# Mutating a minibinder against a DUF1064 protein

The target was a DUF1064 domain-containing protein from Bacillaceae.

Target sequence: MARKWKARKRVWNGRVYDSKAEADYHKLLSVDPAVQSVQVQPEFEVIPAYTVICYRCEGTGRNISKKTGRAIQCSLCSGKGSKTKAGAKYTADFLVTYKNGWTEIVDIKGGPASRDFSLRRKLLERQLGTEVVVMEYTNGAWKRKR

Starting binder sequence: MTLVERMEFMNDRAAKGFGGFKEGREKYQRIMSRFLNIETEEDQKLFLRDMDEFDKLYEKYEKQ

Computed backbone of the complex, before any changes:
């Protein structure tokens, strides 16, 4: 895989990073005695892989051969009658575990987020029941936005 | 209280000005300089010490 912050990462996540801001935040977490662990670039499954009815055979797993007129295995789904679709993931900047057991998922605001990334964040928040922490780094100062 | 929360509080005070908390501005400037220049374990200890001192000075000021 190419470097995680290059053009593919931006498209995958829909975000532009301020690498200095991310580095400084990680530095702050690394010196915080209340922090037990930090995971960088954690991935969360927000839509698991799912199945849909195979449109070719309409769920039967079989088609009628135009050549012979006999029922044959549907080649599109290999007789399964369904197809598996890829899900969707959300990648945050950090997953922080504190020594008291509290955890936070943190994104560093570096610039405009795509609508796709914002939607995936909403999916994750709904799934977890907690907000993703969004931190802004402006003029050497941190500010929690969410 | 996490270090992130403590720093956010301190930064918010800095943005609003320190007013009668005269020691706050100088301590804040030192803390931010140390943070940017942390390289060694000793640097980390000094940074944390200054953060603790800021909190104590603010607590005293607030109670006056």
């Amino acid at each position: 895989m190419a470097r995680k912050w290059k053009a593919r990462k931006r498209v995958w996540n829909g975000r532009v990073y301020d690498s200095k801001a991310e580095a400084d935040y990680h530095k702050l977490l690394s010196v915080d005695p209340a922090v037990q662990s930090v995971q960088v670039q954690p991935e969360f499954e927000v839509i698991p892989a799912y199945t849909v009815i195979c449109y070719r055979c309409e769920g039967t797993g079989r088609n009628i051969s135009k050549k012979t007129g006999r029922a044959i295995q549907c080649s599109l789904c290999s007789g399964k009658g369904s197809k598996t679709k890829a899900g969707a993931k959300y990648t945050a900047d950090f997953l922080v575990t504190y020594k008291n057991g509290w955890t936070e998922i943190v994104d560093i605001k570096g610039g405009p987020a795509s609508r796709d990334f914002s939607l995936r964040r909403k999916l994750l928040e709904r799934q977890l029941g907690t907000e993703v922490v969004v931190m802004e780094y402006t003029n050497g100062a941190w500010k929690r936005k969410r | 209280m996490t270090l992130v929360e403590r720093m956010e509080f301190m930064n918010d005070r800095a943005a609003k000005g320190f007013g009668g908390f005269k020691e706050g501005r100088e301590k804040y400037q030192r803390i931010m300089s140390r943070f940017l220049n942390i390289e060694t374990e000793e640097d980390q200890k000094l940074f944390l010490r200054d953060m603790d001192e800021f909190d104590k000075l603010y607590e005293k000021y607030e109670k006056q």

All structures and binding outcomes here were predicted by computation, and none was measured in an assay.

## Trial 1: F47H/L48D

F47H/L48D ranked far worse than the parent (the best design so far, here the starting sequence). In binder helix 3, F47 had packed against target L28 and V31, and L48 against target P33. The variant could not be placed with confidence. Polar side chains probably suited this nonpolar patch poorly, although the two mutations were not separated.

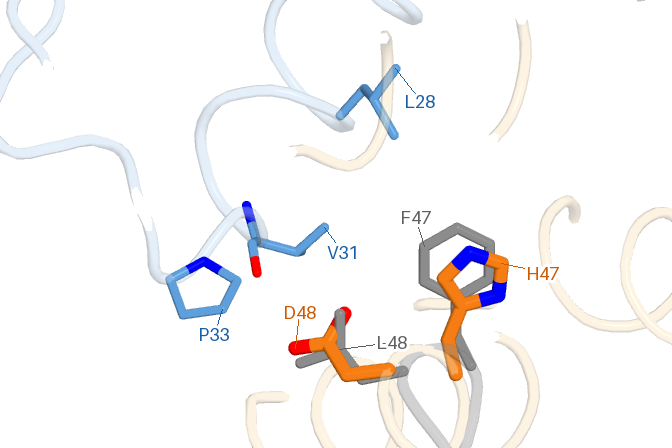
F47H/L48D laid onto the parent's pose near target L28, V31 and P33, with old side chains gray, new ones orange and target residues blue. Here and below, any dashes link polar atoms that lie close in one sampled model; the text goes by what most predictions agree on, which may be fewer bonds.

## Trial 2: F35L

With F35L, predicted binding was much weaker. F35, in binder helix 2, had rested against target D24, K27 and L28, with a backbone hydrogen bond to K27. Leucine was also hydrophobic, yet gave no reliable pose, suggesting that the size or flat face of the ring mattered.

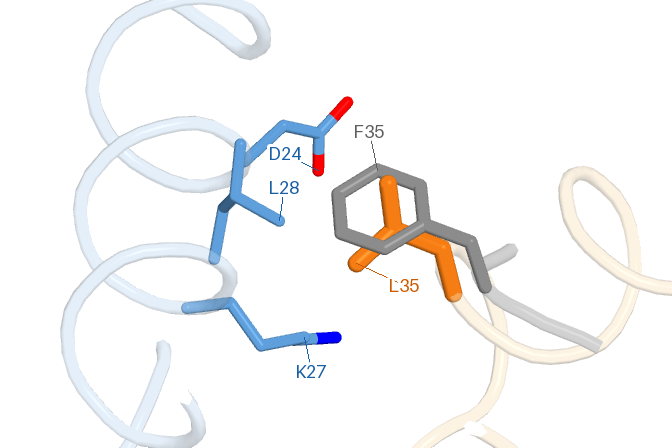
F35L beside target D24, K27 and L28.

## Trial 3: I38E

I38E was predicted to be strongly deleterious. This binder loop residue had only grazed target K27, and the variant's placement was uncertain. So slight a contact did not explain the loss; isoleucine may have helped support the loop in a way that charged glutamate could not.

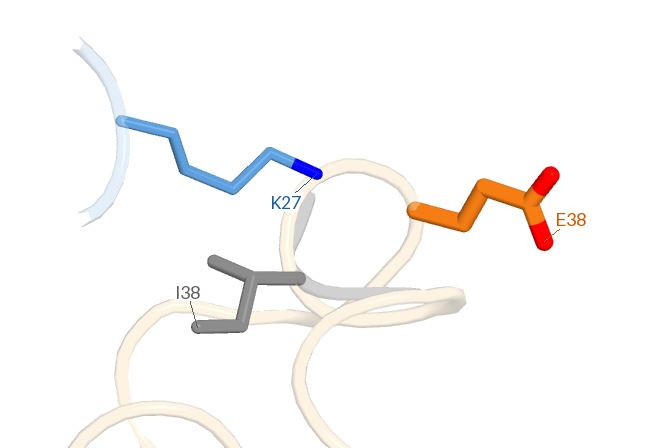
I38E laid onto the parent's pose near target K27.

## Trial 4: L3P/F35W

L3P/F35W came out far behind in the prediction. L3, in binder helix 1, had contacted target L28, V31 and D32 and made a backbone hydrogen bond to D32. No dependable pose emerged. Proline, which lacks a backbone NH, may have broken that bond, while tryptophan may have crowded the site of binder F35.

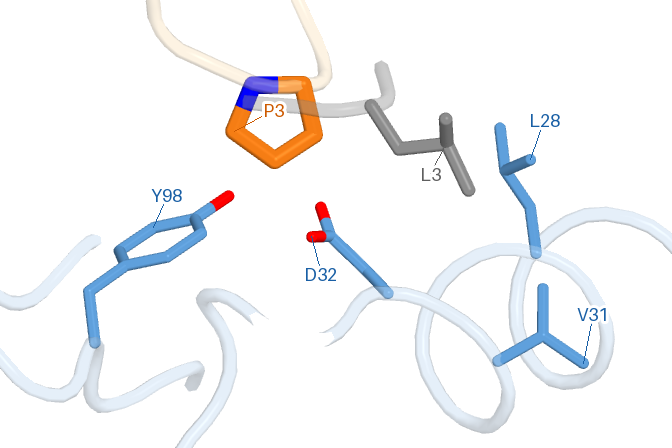
L3P laid onto the parent's pose near target L28, V31, D32 and Y98.

## Trial 5: I38L/Q44M

Predicted affinity was much lower for I38L/Q44M. Binder I38 had brushed target K27, and Q44, in binder helix 3, had leaned on target V31. The new contacts could not be established. Altered branching in the loop or a poor fit of methionine could each have been responsible.

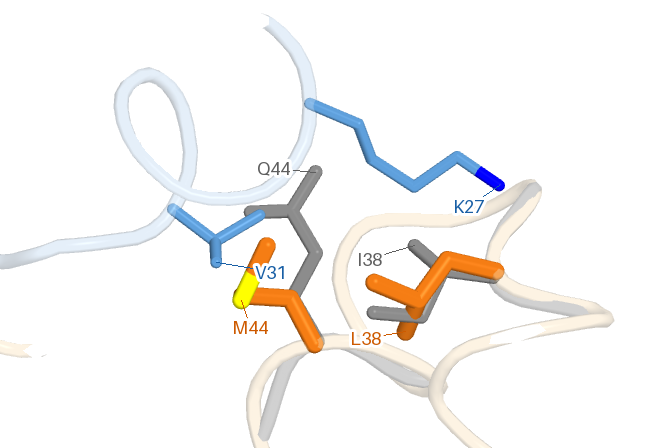
I38L/Q44M laid onto the parent's pose near target K27 and V31.

## Trial 6: T2F/E8D

T2F/E8D ranked worse. T2, in the binder's opening loop, had touched target Y98, and E8, in helix 1, had hydrogen-bonded to the backbone of target R144. The variant lacked a trustworthy pose. The shorter aspartate may have lost that bond, or phenylalanine may have been too bulky.

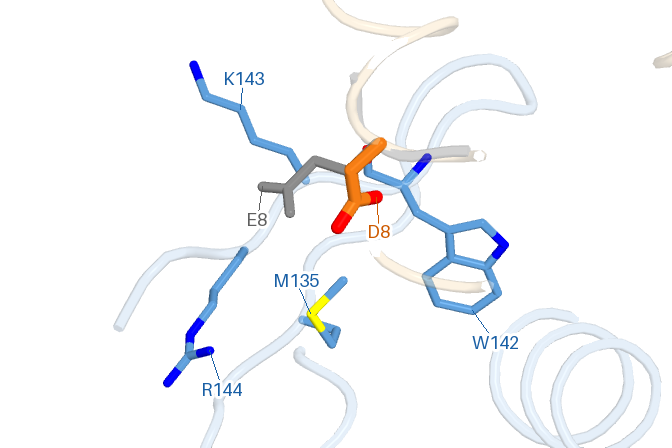
E8D laid onto the parent's pose near target M135, W142, K143 and R144.

## Trial 7: N11Q/F47M

N11Q/F47M made predicted binding far weaker. N11, in binder helix 1, had sat against target A141, and binder F47 against target L28 and V31. The variant's position was unresolved. Exchanging a rigid ring for flexible methionine plausibly loosened the packing, but neither mutation was tested alone.

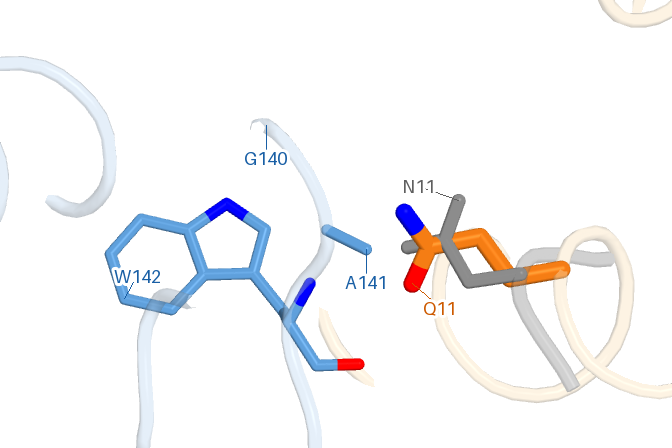
N11Q laid onto the parent's pose near target G140, A141 and W142.

## Trial 8: L36M/L48P

The prediction put L36M/L48P behind the parent. L36, in binder helix 2, had made only glancing contact with target K20, D24, K27 and Y137, while binder L48 had met target P33. No convincing complex was obtained. Proline may have distorted helix 3, though an effect of methionine could not be excluded.

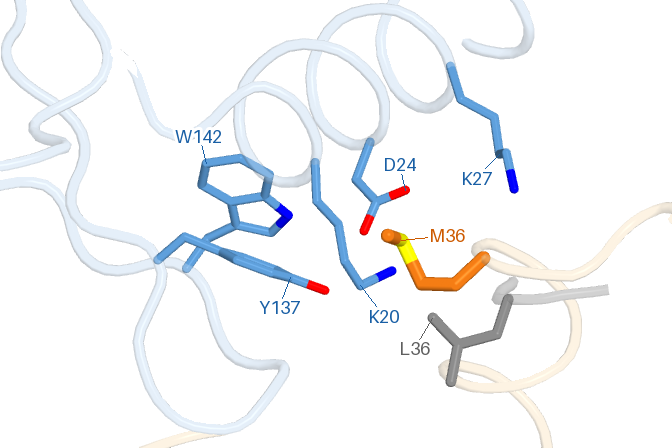
L36M laid onto the parent's pose near target K20, D24, K27 and Y137.

## Trial 9: E8D/Q44I

E8D/Q44I ranked far worse, leaving the starting sequence as the parent. Binder E8 had bonded to the backbone of target R144, and binder Q44 had touched target V31; their replacements could not be located reliably. Aspartate again offered less reach, and β-branched isoleucine may have fitted helix 3 awkwardly.

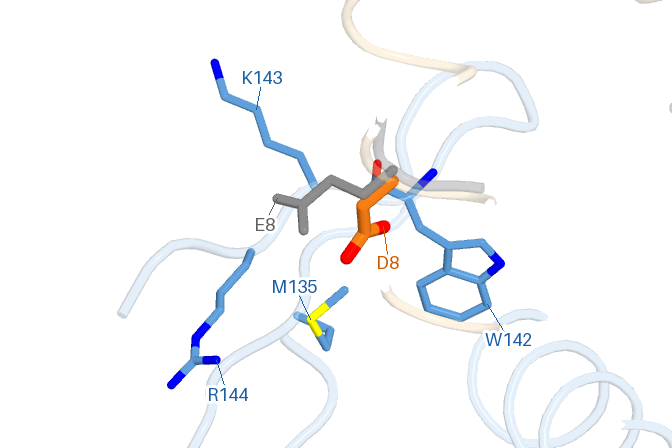
E8D laid onto the parent's pose near target M135, W142, K143 and R144.

## Trial 10: L3K/M32F

For L3K/M32F, predicted affinity was far lower. Binder L3 had lain against target L28, V31 and D32, whereas M32, in binder helix 2, had scarcely reached target G140. The binding mode became uncertain. A charge beside nonpolar target residues was one plausible cause, and the added ring in helix 2 another.

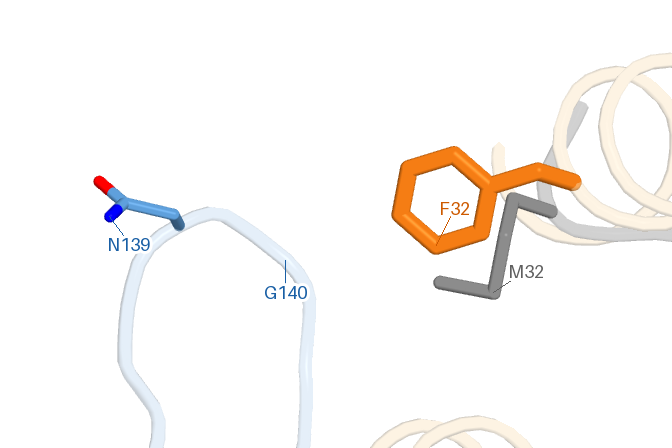
M32F laid onto the parent's pose near target N139 and G140.

## Trial 11: Q44A

Q44A was predicted to be beneficial, and the variant became the parent. The pose shifted, with binder A44 meeting target K27 and L28 where glutamine had met V31. Binder L3 gave up target V31 and D32, including the hydrogen bond, for Y25 and L29, and binder T2 gained target E104. Small, helix-favoring alanine may have let helix 3 settle more comfortably against the target helix.

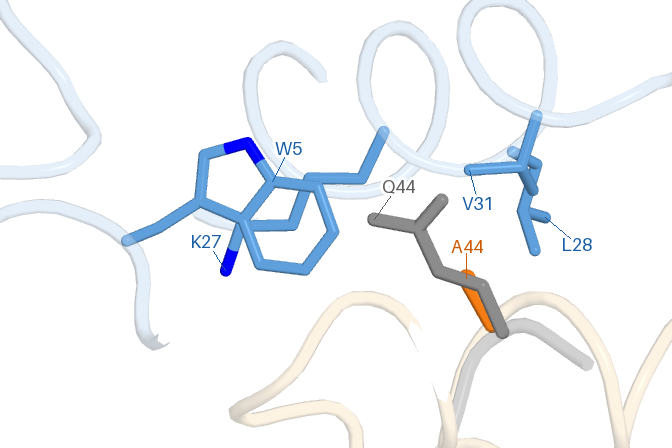
Q44A near target K27, L28 and V31, with the old binder laid onto the new pose.

## Trial 12: N11Q/L36D

N11Q/L36D ranked better than the Q44A parent and was carried forward. Binder N11 had hydrogen-bonded to the backbone of target W142; the longer Q11 bonded to that of G140 and packed against A141. Binder L36 had rested on target Y137, while D36 only skimmed target K20 and K27, whose positive charges may have suited it. The pose moved again, returning binder L3 from target Y25 and L29 to V31 and D32 and parting binder T2 from target E104.

Neither mutation could be credited alone. However, N11Q was at least tolerated here, making F47M the likelier cause of the loss in trial 7.

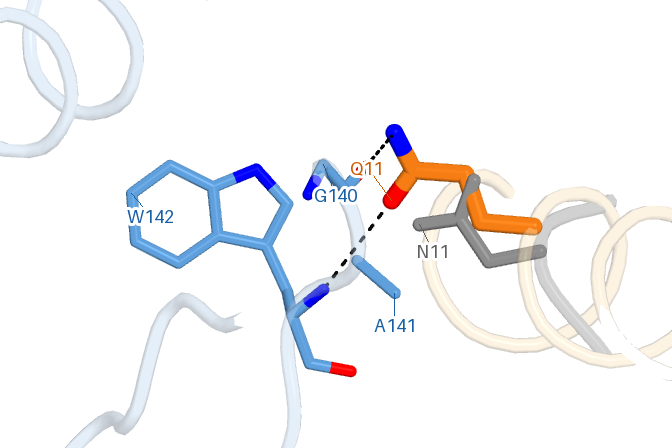
N11Q near target G140, A141 and W142, with the old binder laid onto the new pose.

## Trial 13: D36E/F47Y

D36E/F47Y was predicted to be roughly neutral and was not kept. Binder E36 reached further than aspartate, forming a salt bridge with target K20 and a backbone hydrogen bond to K27, but approached the like charge of target D24. Binder Y47 kept target V31 and lost L28. Elsewhere, binder E41 bonded to the backbone of target R3, and binder I38 left target K27. The gains and losses may have cancelled.

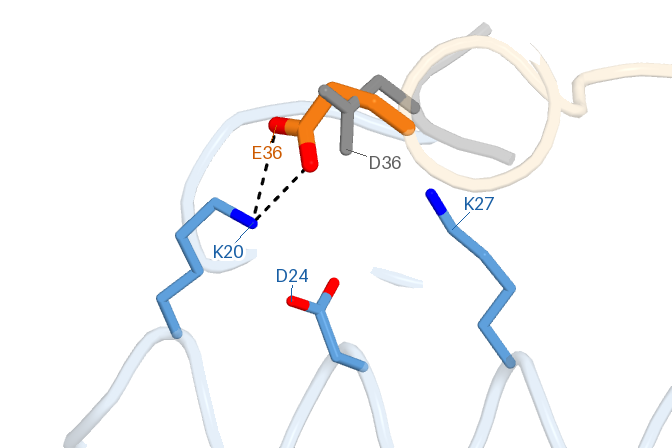
D36E beside target K20, D24 and K27.

## Trial 14: E8M/F35L

Predicted binding was weaker with E8M/F35L. Binder E8 had packed against target W142 and K143 and bonded to the R144 backbone; M8 instead lay against target M135 and R144 without that bond. Binder L35 retained target D24, L28 and the backbone bond to K27, but both it and binder I38 stopped packing against K27. Binder D36 also drew near the negative charge of target D24. Given trial 2, F35L was the likelier liability.

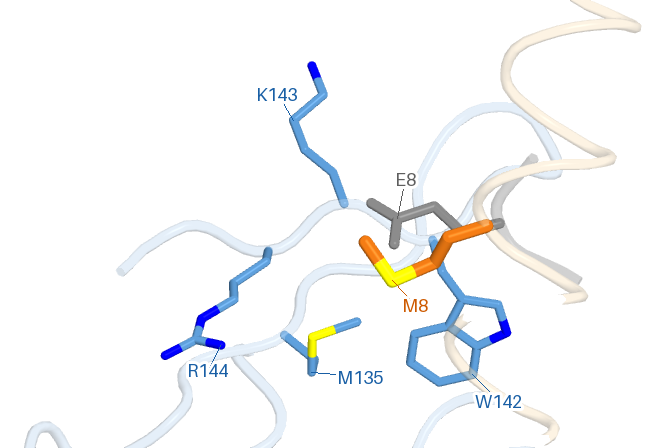
E8M beside target M135, W142, K143 and R144.

## Trial 15: L3V/E8M

L3V/E8M came out ahead in the prediction and became the parent. Binder M8 gave up glutamate's bond to target R144, kept W142 and K143, and added M135. The smaller binder V3 retained its packing and backbone bond with target D32 but no longer reached L28 or V31, and binder F47 also lost target L28. Hydrophobic packing by methionine on the target strands may have outweighed these losses, although its effect was not separated from that of valine.

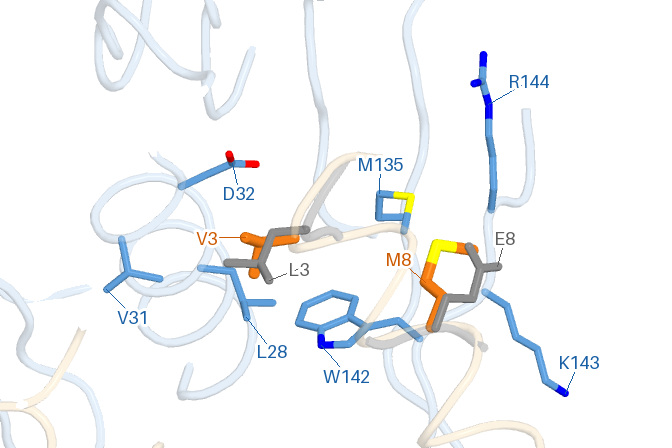
L3V/E8M with target L28, V31, D32, M135, W142, K143 and R144.

## Trial 16: F47K/L48A

F47K/L48A ranked far worse than the new parent. Binder F47 had packed against target V31, which K47 hardly reached. Binder A48 settled on that valine, whereas leucine had only grazed it and target P33. In the shifted pose, binder V3 gained target L29 and Y98 and moved its backbone bond from D32 to Y98, while binder V4 lost target Y25 and L28. Replacing the ring with a charge probably helped unseat the binder, though alanine may have contributed.

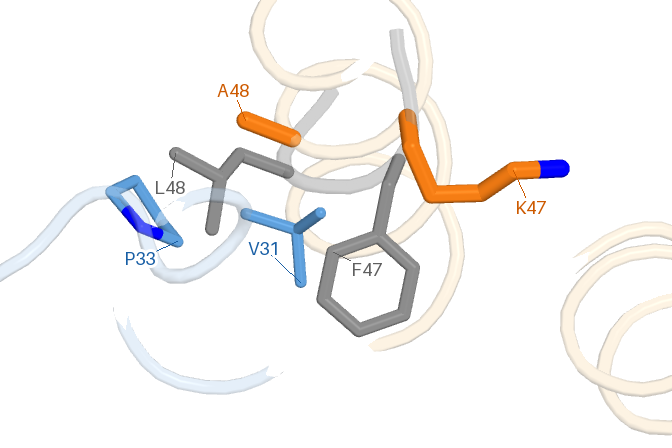
F47K/L48A near target V31 and P33, with the old binder laid onto the new pose.

## Trial 17: K56R

K56R left predicted affinity about the same, and the parent was retained. Neither side chain at this position in binder helix 3 made lasting contact with the target, and the exchange preserved the positive charge.

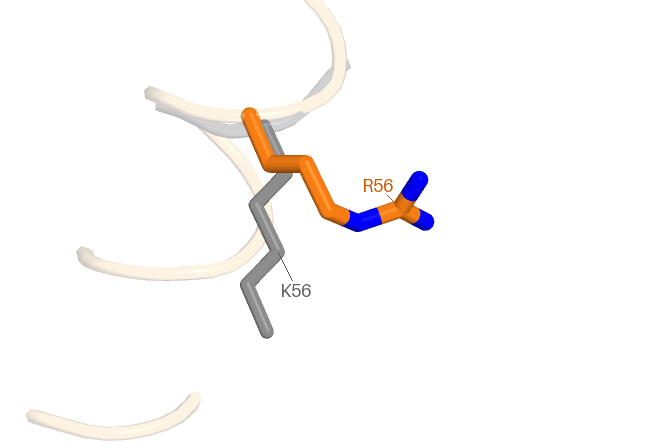
K56R, with no target residue close enough to be drawn.

## Trial 18: E41K

E41K ranked about level with the parent and was not adopted. Neither glutamate nor lysine at this site in binder helix 3 engaged the target consistently, which probably explained why reversing the charge mattered so little.

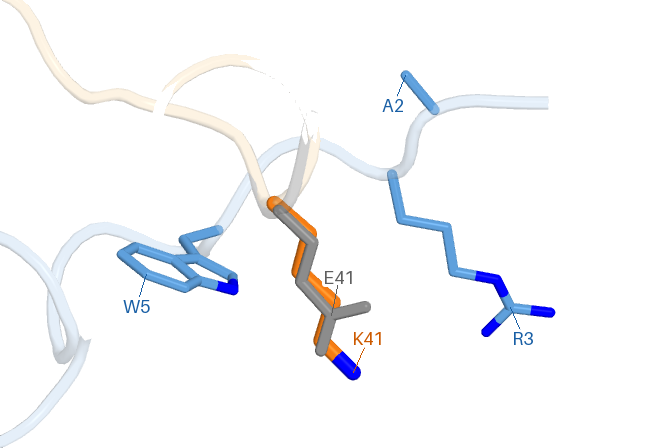
E41K with target A2, R3 and W5.

## The best design and what the predictions favored

The best design came from trial 15 and carried L3V/E8M/N11Q/L36D/Q44A. It ranked far better than the start, and its interface was predicted with confidence.

Final binder sequence: MTVVERMMFMQDRAAKGFGGFKEGREKYQRIMSRFDNIETEEDAKLFLRDMDEFDKLYEKYEKQ

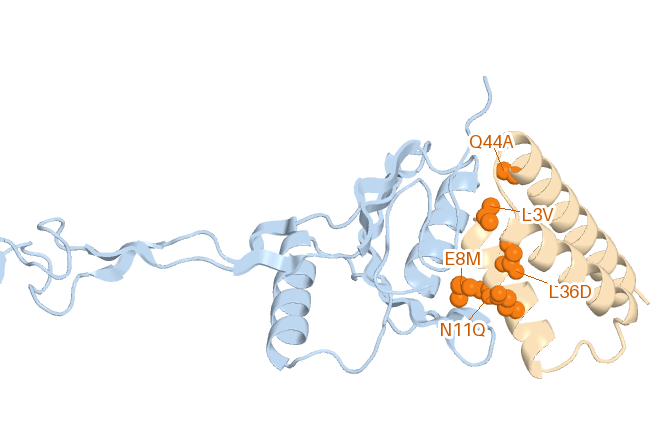
The final complex, with the target pale blue, the binder pale orange and side chains that differ from the start as orange spheres.

The predictions favored mostly nonpolar cover for the target helix from D24 to V31. Binder F35 lay across target D24, K27 and L28, binder V4 met target Y25 and L28, and binder M7 also met L28. Binder I38, A44 and F47 gathered around target V31, with I38 also touching target W12. Single mutations gave the clearest preferences: phenylalanine over leucine at binder position 35, isoleucine over glutamate at 38, and alanine over glutamine at 44. Paired mutations suggested an aromatic ring at 47, either phenylalanine or tyrosine.

Beyond that helix, binder T2 rested on target Y98, and V3 kept a backbone hydrogen bond to target D32. Binder M8 supplied a flexible hydrophobic chain for target M135, W142 and K143, while polar Q11 packed against target A141 and, in the final model, bonded to the W142 backbone. The preferences at binder positions 3, 8 and 11, like that for aspartate at 36, rested on paired mutations.

The predictions argued most directly against shrinking binder F35 or placing an acid at 38. With less certainty, they disfavored proline or lysine at binder position 3, aspartate at 8, large hydrophobic residues at 44, histidine, methionine or lysine at 47, and proline or aspartate at 48. Mutations at 41 and 56, which lacked steady target contacts, brought no predicted gain.